# Side-chain swaps in a minibinder against a histidine phosphatase family protein

The target was a histidine phosphatase family protein, or possibly one domain of it. Its site comprised an exposed helix face, the glycine- and proline-rich loop that follows, and a short strand. The binder was a 94-residue minibinder that presented a β-sheet to this surface. All structures and binding outcomes here were predicted computationally, and none was measured.

Target sequence: MTDSRVETRTLVLLRHAKAEAGGEGTDDNDRPLSARGEADAAAAGAWLARHDLLPDVVICSTTRRTRQTWHGVAMGMTGAPPEGGPTGPRPTVRYEPGAYDAHPEELLALVRTADPSARSVLLVAHNPGVSLLSAFLDPGGAADEGLRTAELVVHRSTLAWPDLGGAGAPIVERHTARD

Starting binder sequence: EFKVVISIEYKVKDGKIVELLKEESKEEFEEKVKKIFKEKILSEENLKELLKNPSVGYLIVGNSDDTKIILFLEPSENGEYFLFVSLYKKEKEN

Folding the sequences together gives this model.
């Protein structure tokens, strides 16, 4: 009866923004974003808002650089009017240690656990896993060089989150804060 | 164009701020101004609102042409939370 009205689901993959290089004795998990990285994260958020790609769910690695990227994205989204409101989006946010240094199959497993009612998921994670996941979801569309820092790729699918798999979500848009 | 100018991290336990963990300012602010900022932003009402739905992740408590103030909540151990308070200011264009 309603099979022909399967809702479209959007997965945005975002590689964390540029981080400061770690010095001797610096824990990799604690490397902060550079000033350029903060600006790029905000630009990514503004871009998402302008393109009506505000997430319902955010899945974010627990490192400082991914958290700061998400904070910058949230700030960037706040300034754009959503339909009907000035206050910006308020997604459910999950901080997942399993997304740190994860293989693409581990990232996919996290995405597959998104709330079934979520229409839009943002994953903030690391290379090479995030780039390899993008290539797995759309082998013909993914760029050979993968995602740059603060680059996002928008995948779209009619599959339910637990069913998302190989070649199951073509890329429909991408953005880099090259400036 | 907006840059973070104040970043504060607190520990929250049993619905209350119990510890200041970290505070960074990228601009000089008088202590009187910083105190008023914290008191206004960390009102009991704002904290209660954020804690009603901790999985929502953030609450916008200030949003004007040149200023944004955002609270972020991140779970910690044993039902405790980290609370991040960020003040963003727009740079003047030249």
């Amino acid at each position: 009866m309603t099979d022909s009205r399967v809702e479209t689901r959007t997965l945005v993959l975002l590689r964390h923004a540029k981080a400061e290089a770690g010095g001797e004795g610096t824990d990799d998990n604690d490397r902060p974003l550079s000033a350029r990285g903060e600006a790029d994260a905000a630009a990514a958020g503004a871009w998402l808002a302008r393109h009506d790609l505000l997430p319902d769910v955010v899945i974010c690695s627990t490192t400082r650089r991914t958290r700061q990227t998400w904070h910058g994205v949230a700030m960037g989204m706040t300034g754009a009017p959503p339909e009907g409101g000035p206050t910006g989006p308020r997604p459910t946010v999950r901080y997942e240690p399993g997304a740190y240094d994860a293989h693409p199959e581990e990232l996919l497993a996290l995405v597959r656990t998104a709330d079934p009612s979520a229409r839009s998921v943002l994953l903030v994670a690391h290379n090479p896993g995030v780039s390899l996941l993008s290539a797995f979801l759309d082998p013909g569309g993914a760029a050979d060089e993968g995602l740059r820092t603060a680059e996002l790729v928008v995948h779209r699918s009619t599959l339910a989150w637990p069913d998302l798999g190989g070649a199951g979500a073509p890329i429909v848009e991408r953005h880099t804060a090259r400036d | 164009e907006f840059k973070v100018v104040i970043s504060i991290e607190y520990k929250v336990k049993d619905g209350k701020i119990v510890e200041l963990l970290k505070e960074e300012s990228k601009e000089e602010f008088e202590e009187k101004v910083k105190k008023i900022f914290k008191e206004k932003i960390l009102s009991e009402e704002n904290l209660k609102e954020l804690l009603k739905n901790p999985s929502v992740g953030y609450l916008i408590v200030g949003n004007s042409d040149d200023t944004k103030i955002i609270l972020f909540l991140e779970p910690s151990e044993n039902g405790e939370y980290f609370l991040f308070v960020s003040l963003y200011k727009k740079e003047k264009e030249n």

At the start, binder strands 3 to 5 lay across target H71, A74 and M75, with further contacts at target R67, T78, R90 and Y95. Each trial applied swaps to the best binder so far, called the reference. Swapped residues are always the binder's, and target residues are labelled as such.

## 1. E24T+K68F+L73F

K68, on strand 4, packed against target M75 and T78 and hydrogen-bonded to the M75 backbone. E24 and L73 only grazed target R64 and Y95, respectively. The predicted effect of the swaps was to weaken binding greatly, and the starting design remained the reference. The variant could not be placed reliably. Phenylalanine cannot donate lysine's hydrogen bond, which may have contributed.

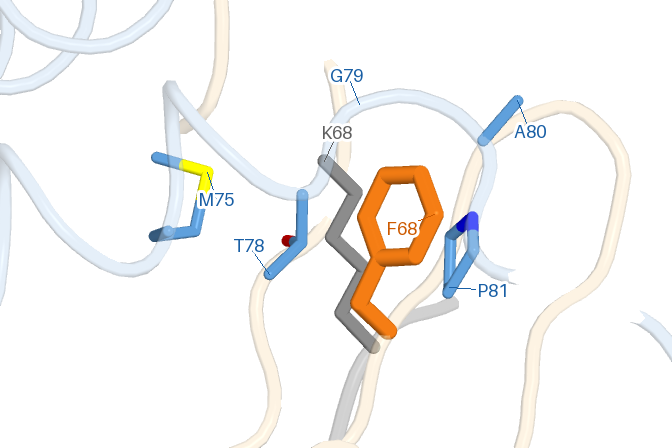
K68F near target M75, T78 and G79, with the old side chain gray, the new one orange and target residues blue. Here and below, any dashes link polar atoms that lie close in one sampled model; the text counts only contacts that most of the models share.

## 2. E1M+V56P+I70F

I70, on strand 4, rested on target M75, and loop residue V56 on target R90. E1 had no steady contact. The combination was likely an improvement in predicted binding and became the reference.

F70 spanned target A74, M75 and T78, P56 stayed on target R90, and M1 brushed target A39. Binder V4 gained target E38, while binder S55 lost its backbone bond to target V93. The larger ring plausibly covered the nonpolar end of the helix better, although its effect was not isolated.

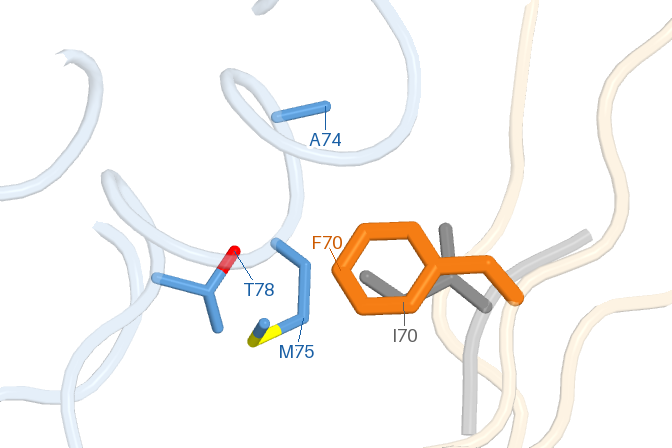
I70F beside target A74, M75 and T78.

## 3. F70Q+F72R+S86A

On strand 4, F70 covered target A74, M75 and T78, and F72 covered target H71 and A74. S86 had no regular partner. Compared with the reference, the variant was predicted to have much lower affinity and was dropped. No dependable pose emerged. Replacing both rings with polar side chains probably dismantled the hydrophobic center of the interface.

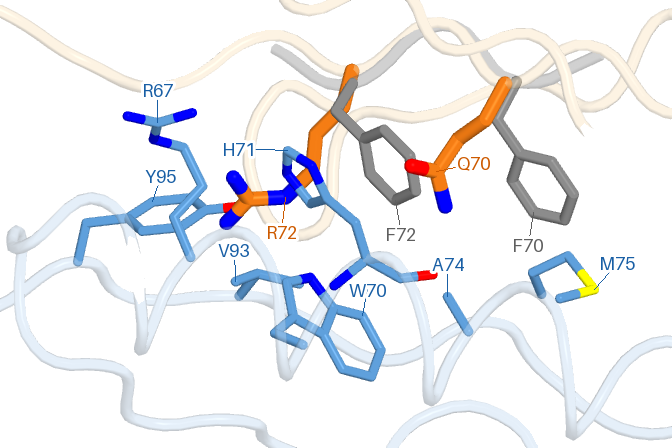
F72R and F70Q, laid onto the earlier design's pose, near target W70, H71, A74 and M75.

## 4. E9D+S64E+F84Y

F84, on strand 5, lay against target R67 and H71. S64 grazed target P81, and E9 made no lasting contact. The modelled effect was to weaken binding sharply, so the swaps were discarded.

Y84 kept the same partners, D9 brushed target R67, and E64 touched nothing consistently. Binder P56 moved from target R90 to T92 and V93. Binder N63 lost its bond to the target G79 backbone, and binder K68 left target M75. These indirect losses may have mattered, but the contacts did not single out a swap.

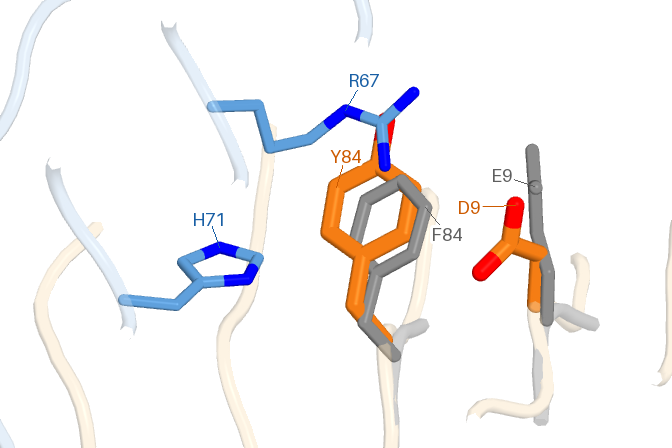
F84Y and E9D beside target R67 and H71.

## 5. F72I+E74Q+S86D

F72 sat on target H71 and A74. Its strand neighbor E74 formed a salt bridge with target R67 and packed against target Y95, while S86 was unengaged. The set was likely a major setback for predicted binding and was not kept. Its placement was uncertain. Isoleucine offers less flat surface than phenylalanine, and neutral glutamine cannot form a salt bridge, so either could have been costly.

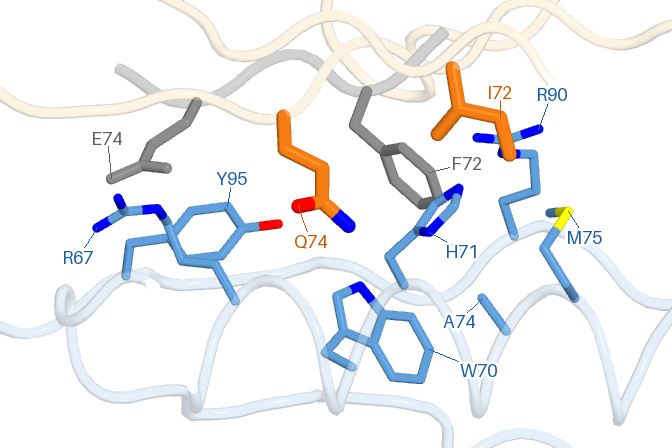
E74Q and F72I near target R67, H71, A74 and Y95.

## 6. E24I+F84Y

In this reference, E24 on strand 2 formed a salt bridge with target R64, and F84 touched target R67 and H71. The pair was predicted to reduce affinity, and the reference stood.

I24 found no stable partner, and Y84 retained only target H71. Losing the charge pair was a plausible cause. However, F84Y also appeared in trial 4, so its added hydroxyl could have been a liability.

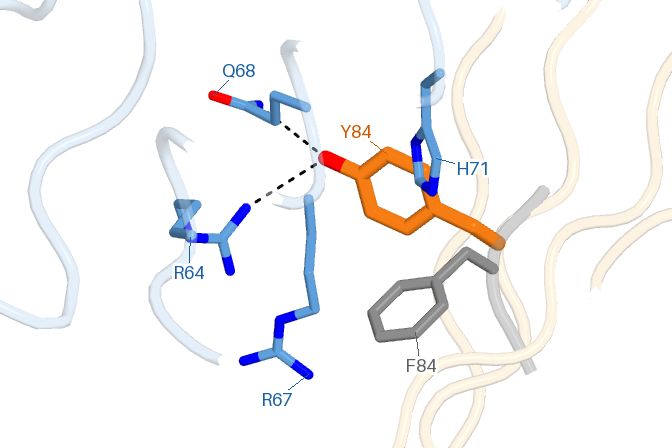
F84Y near target R64, R67, Q68 and H71.

## 7. K68S+L73Y+Y88T

K68 and Y88 both packed against target M75, and K68 also bonded to the target T78 backbone. L73 skimmed target Y95. The computed effect was to weaken binding considerably, and the swaps were rejected.

S68 only brushed target G79, while T88 stayed on target M75 and Y73 remained marginal. Binder N63 lost its bond to target G79. Serine was probably too short to reach the backbone carbonyls available to lysine.

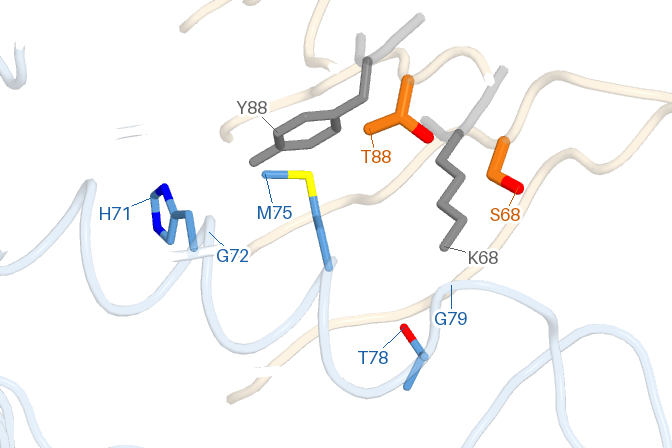
K68S and Y88T near target H71, M75, T78 and G79.

## 8. G57Q+S86Y

Neither G57, in the loop before strand 3, nor S86, on strand 5, contacted the target steadily. The pair was likely an improvement in modelled binding and was carried forward as the reference.

Q57 packed against target V93 and hydrogen-bonded to its backbone. Y86 lay against target H71 and hydrogen-bonded to it. Binder K68 gained a bond to target G79 and binder E74 one to target Y95, although binder P56 drew back from target R90. Both longer side chains apparently bridged empty space to polar partners, and their contributions could not be separated.

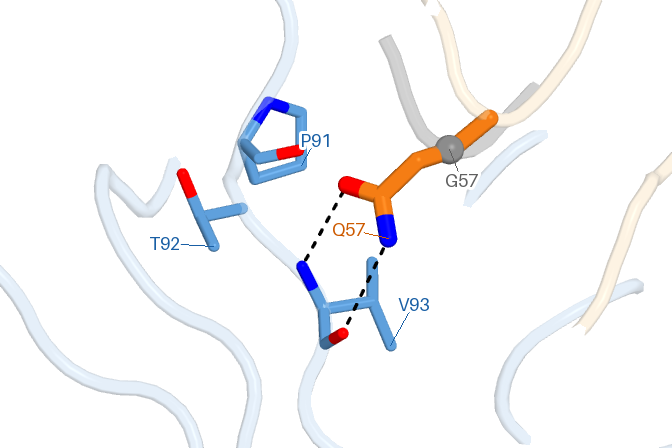
G57Q beside target P91, T92 and V93.

## 9. P56E+K68S

P56 now only grazed target R90. K68 lay along target M75 and bonded to the backbone of target T78 and G79. Relative to the reference, the swaps were predicted to reduce affinity substantially and were set aside.

E56 formed a salt bridge with target R90, but S68 merely brushed target G79 and P81. The binder shifted, and its F2 left target M75. The new charge pair apparently could not replace lysine's hold on the loop.

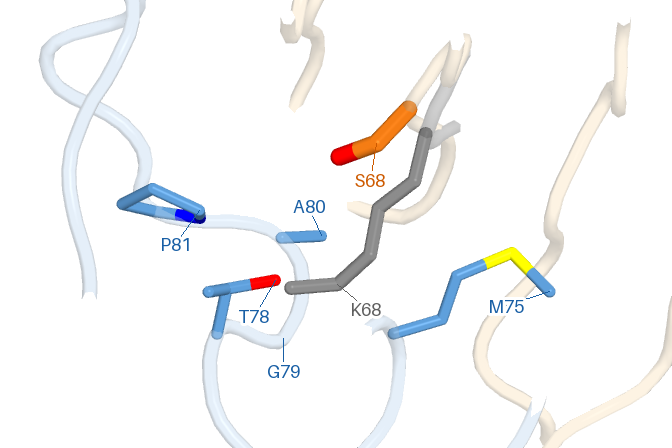
K68S near target M75, T78, G79 and P81.

## 10. N63S+F84M+Y88R

N63, on strand 3, packed against target P81 and bonded to the backbone of target G79 and G84. F84 rested on target H71, and Y88 on target M75. The expected effect was to weaken binding markedly, so the reference was retained.

S63 lost its hold on the loop. M84 and R88 kept their partners, with R88 adding a bond to the target M75 backbone. The pose moved, bringing binder E24 near the like-charged target E38. Serine probably lacked the reach of the asparagine amide.

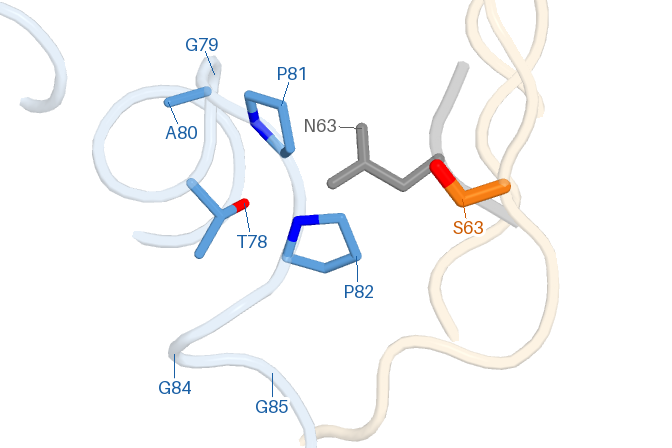
N63S near target G79, P81 and G84.

## 11. F2D+E9D+E74P

F2 packed against target M75, and E9 formed a salt bridge with target R64. E74 paired with target R67 and both packed against and hydrogen-bonded to target H71 and Y95. The trio was likely a severe setback for predicted affinity and was abandoned.

No credible pose was found. Proline removed the carboxylate and may have distorted strand 4, while the aspartates replaced a hydrophobic contact and shortened a bridging side chain.

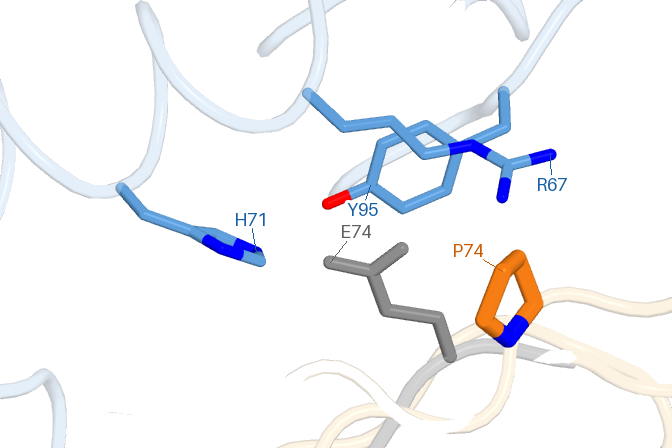
E74P beside target R67, H71 and Y95.

## 12. E74P+P75R

E74 linked target R67, H71 and Y95, and the adjacent P75 also rested on target Y95. Against the reference, the pair was predicted to lower affinity greatly and was not adopted.

In a shifted pose, P74 touched target W70, while R75 packed against target T92 and made a backbone bond with target V93. Binder E9 switched from target R64 to R67, and binder E77 paired with target R94. These contacts apparently did not compensate for the glutamate's polar network.

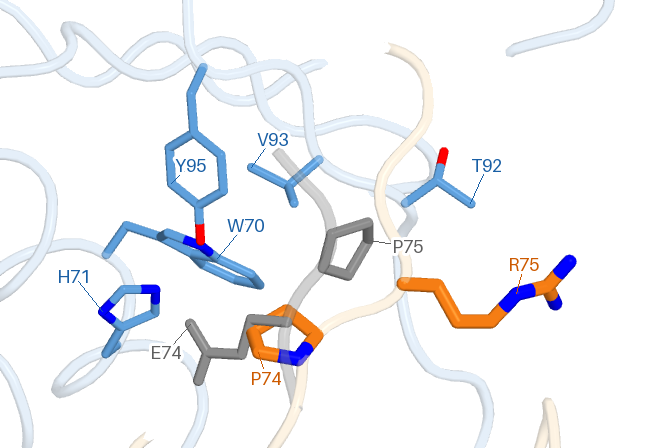
E74P and P75R near target W70, T92, V93 and Y95, with the old binder laid onto the new pose.

## 13. Y58R+I60R+E74D

On strand 3, Y58 packed against target A74 and R90 and bonded to R90 through its own backbone, while I60 touched target T78. E74 engaged target R67, H71 and Y95. The predicted effect was to weaken binding steeply, leaving the reference unchanged.

D74 preserved the salt bridge and hydrogen bonds. R58 moved to target T78, R60 only grazed target E83, and the displaced binder lost its Q57 contact with target V93. The arginines, replacing nonpolar packing with charge, were therefore the likelier cause.

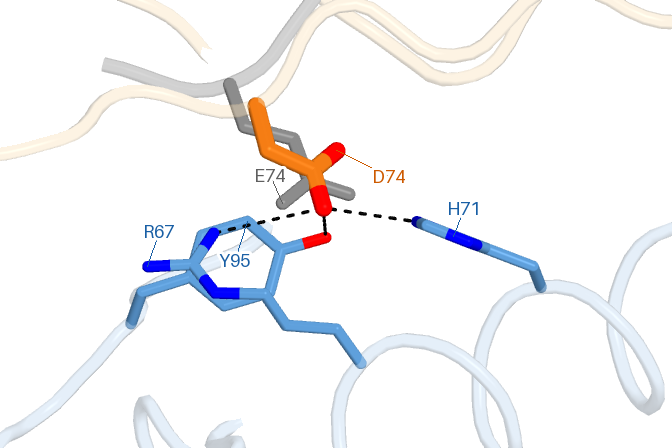
E74D beside target R67, H71 and Y95.

## 14. Y58W+Y88K

Y58 sat against target A74 and R90, and Y88 against target M75. The pair was likely a large setback for computed binding and was discarded.

W58 packed broadly against target W70, A74, T78 and P91 but lost target R90. K88 stayed on target M75. The binder moved, separating its Q57 from target V93 and its F2 from target M75. The bulkier ring may have fitted only by displacing the sheet.

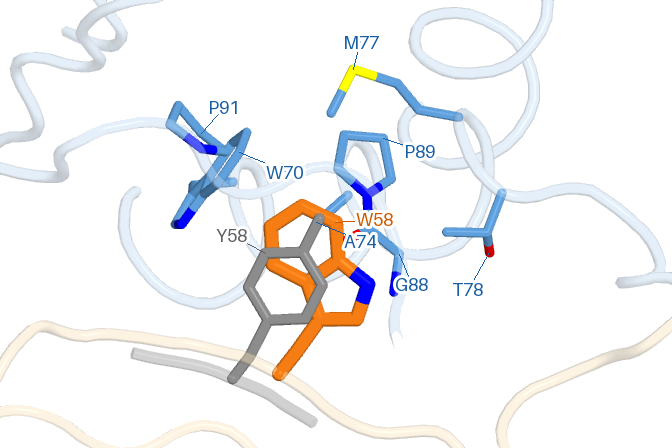
Y58W near target W70, A74, T78 and P91.

## 15. N63H+K68A

N63 bonded to the backbone of target G79 and G84, and K68 to that of target T78 and G79. Compared with the reference, the variant was predicted to lose much affinity and was not kept.

H63 only skimmed target E83, A68 had no steady partner, and binder Q57 left target V93. This was consistent with the target loop needing well-placed hydrogen-bond donors.

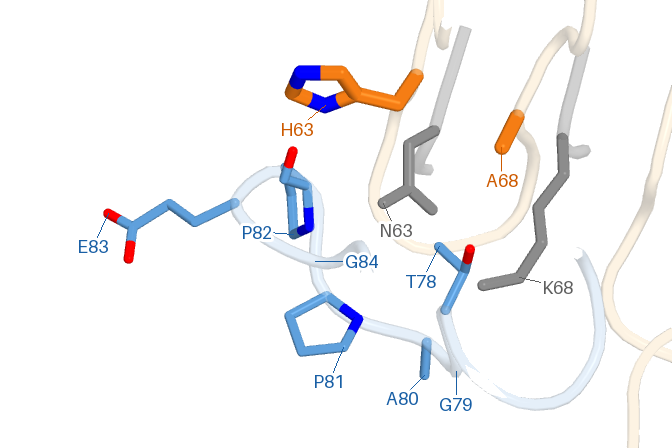
N63H and K68A near target T78, G79, P81, E83 and G84.

## 16. Y58L+I60M

Y58 contacted target A74 and R90, and I60 contacted target T78. The modelled effect was to weaken binding heavily, and the reference stayed in place.

Neither new residue held a contact. Binder Q57 lost target V93, and binder N63 lost its bond to target G79. Because both replacements were hydrophobic, shape probably mattered here as well as nonpolar character.

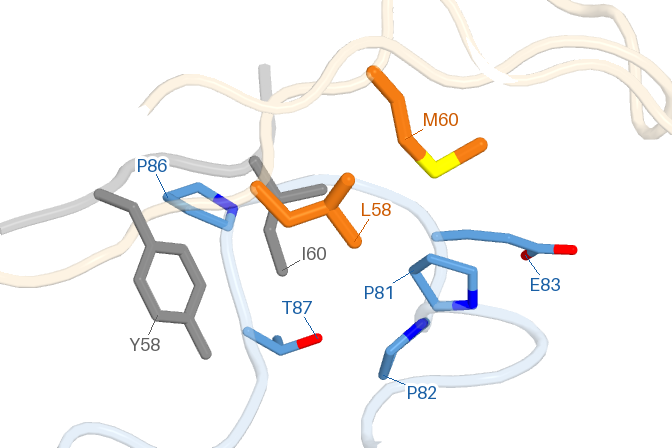
Y58L and I60M near target P81, P82, E83 and P86, with the old binder laid onto the new pose.

## What the target favored

The best design came from trial 8 and carried E1M+V56P+I70F+G57Q+S86Y. It was predicted to bind far better than the starting design, with a confidently modelled interface.

Final binder sequence: MFKVVISIEYKVKDGKIVELLKEESKEEFEEKVKKIFKEKILSEENLKELLKNPSPQYLIVGNSDDTKIFLFLEPSENGEYFLFVYLYKKEKEN

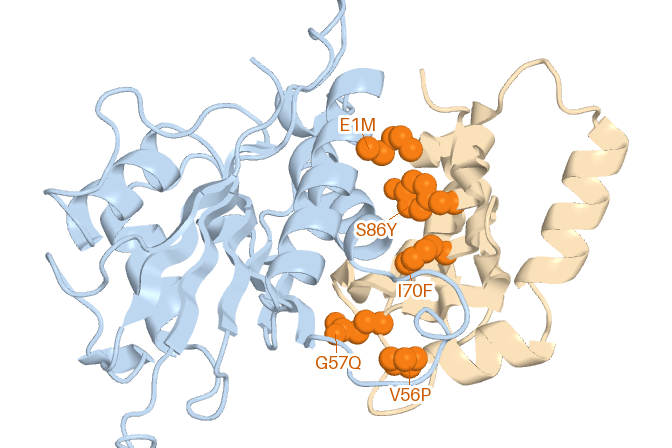
The final complex, with the target pale blue, the binder pale orange and side chains differing from the start as orange spheres.

Since no swap was tested alone, preferences at single positions remained inferences. The predictions favored an aromatic cover over target H71, A74 and M75, supplied by binder F2, Y58, F70, F72, F84, Y86 and Y88, with I60 against target T78. Around that center, they favored side chains long enough to hydrogen-bond to exposed backbone: binder N63 and K68 at the target loop, and binder Q57 at target V93. They also favored acidic residues opposite the helix arginines, with binder E9 facing target R64 and binder E74 linking target R67, H71 and Y95.

The predictions disfavored variants that made the central rings polar, shortened K68, replaced N63, or put proline at binder position 74. Variants with arginine, tryptophan or leucine in place of binder Y58 all fared much worse. A new salt bridge or broader packing brought no predicted gain when established contacts were lost along the way.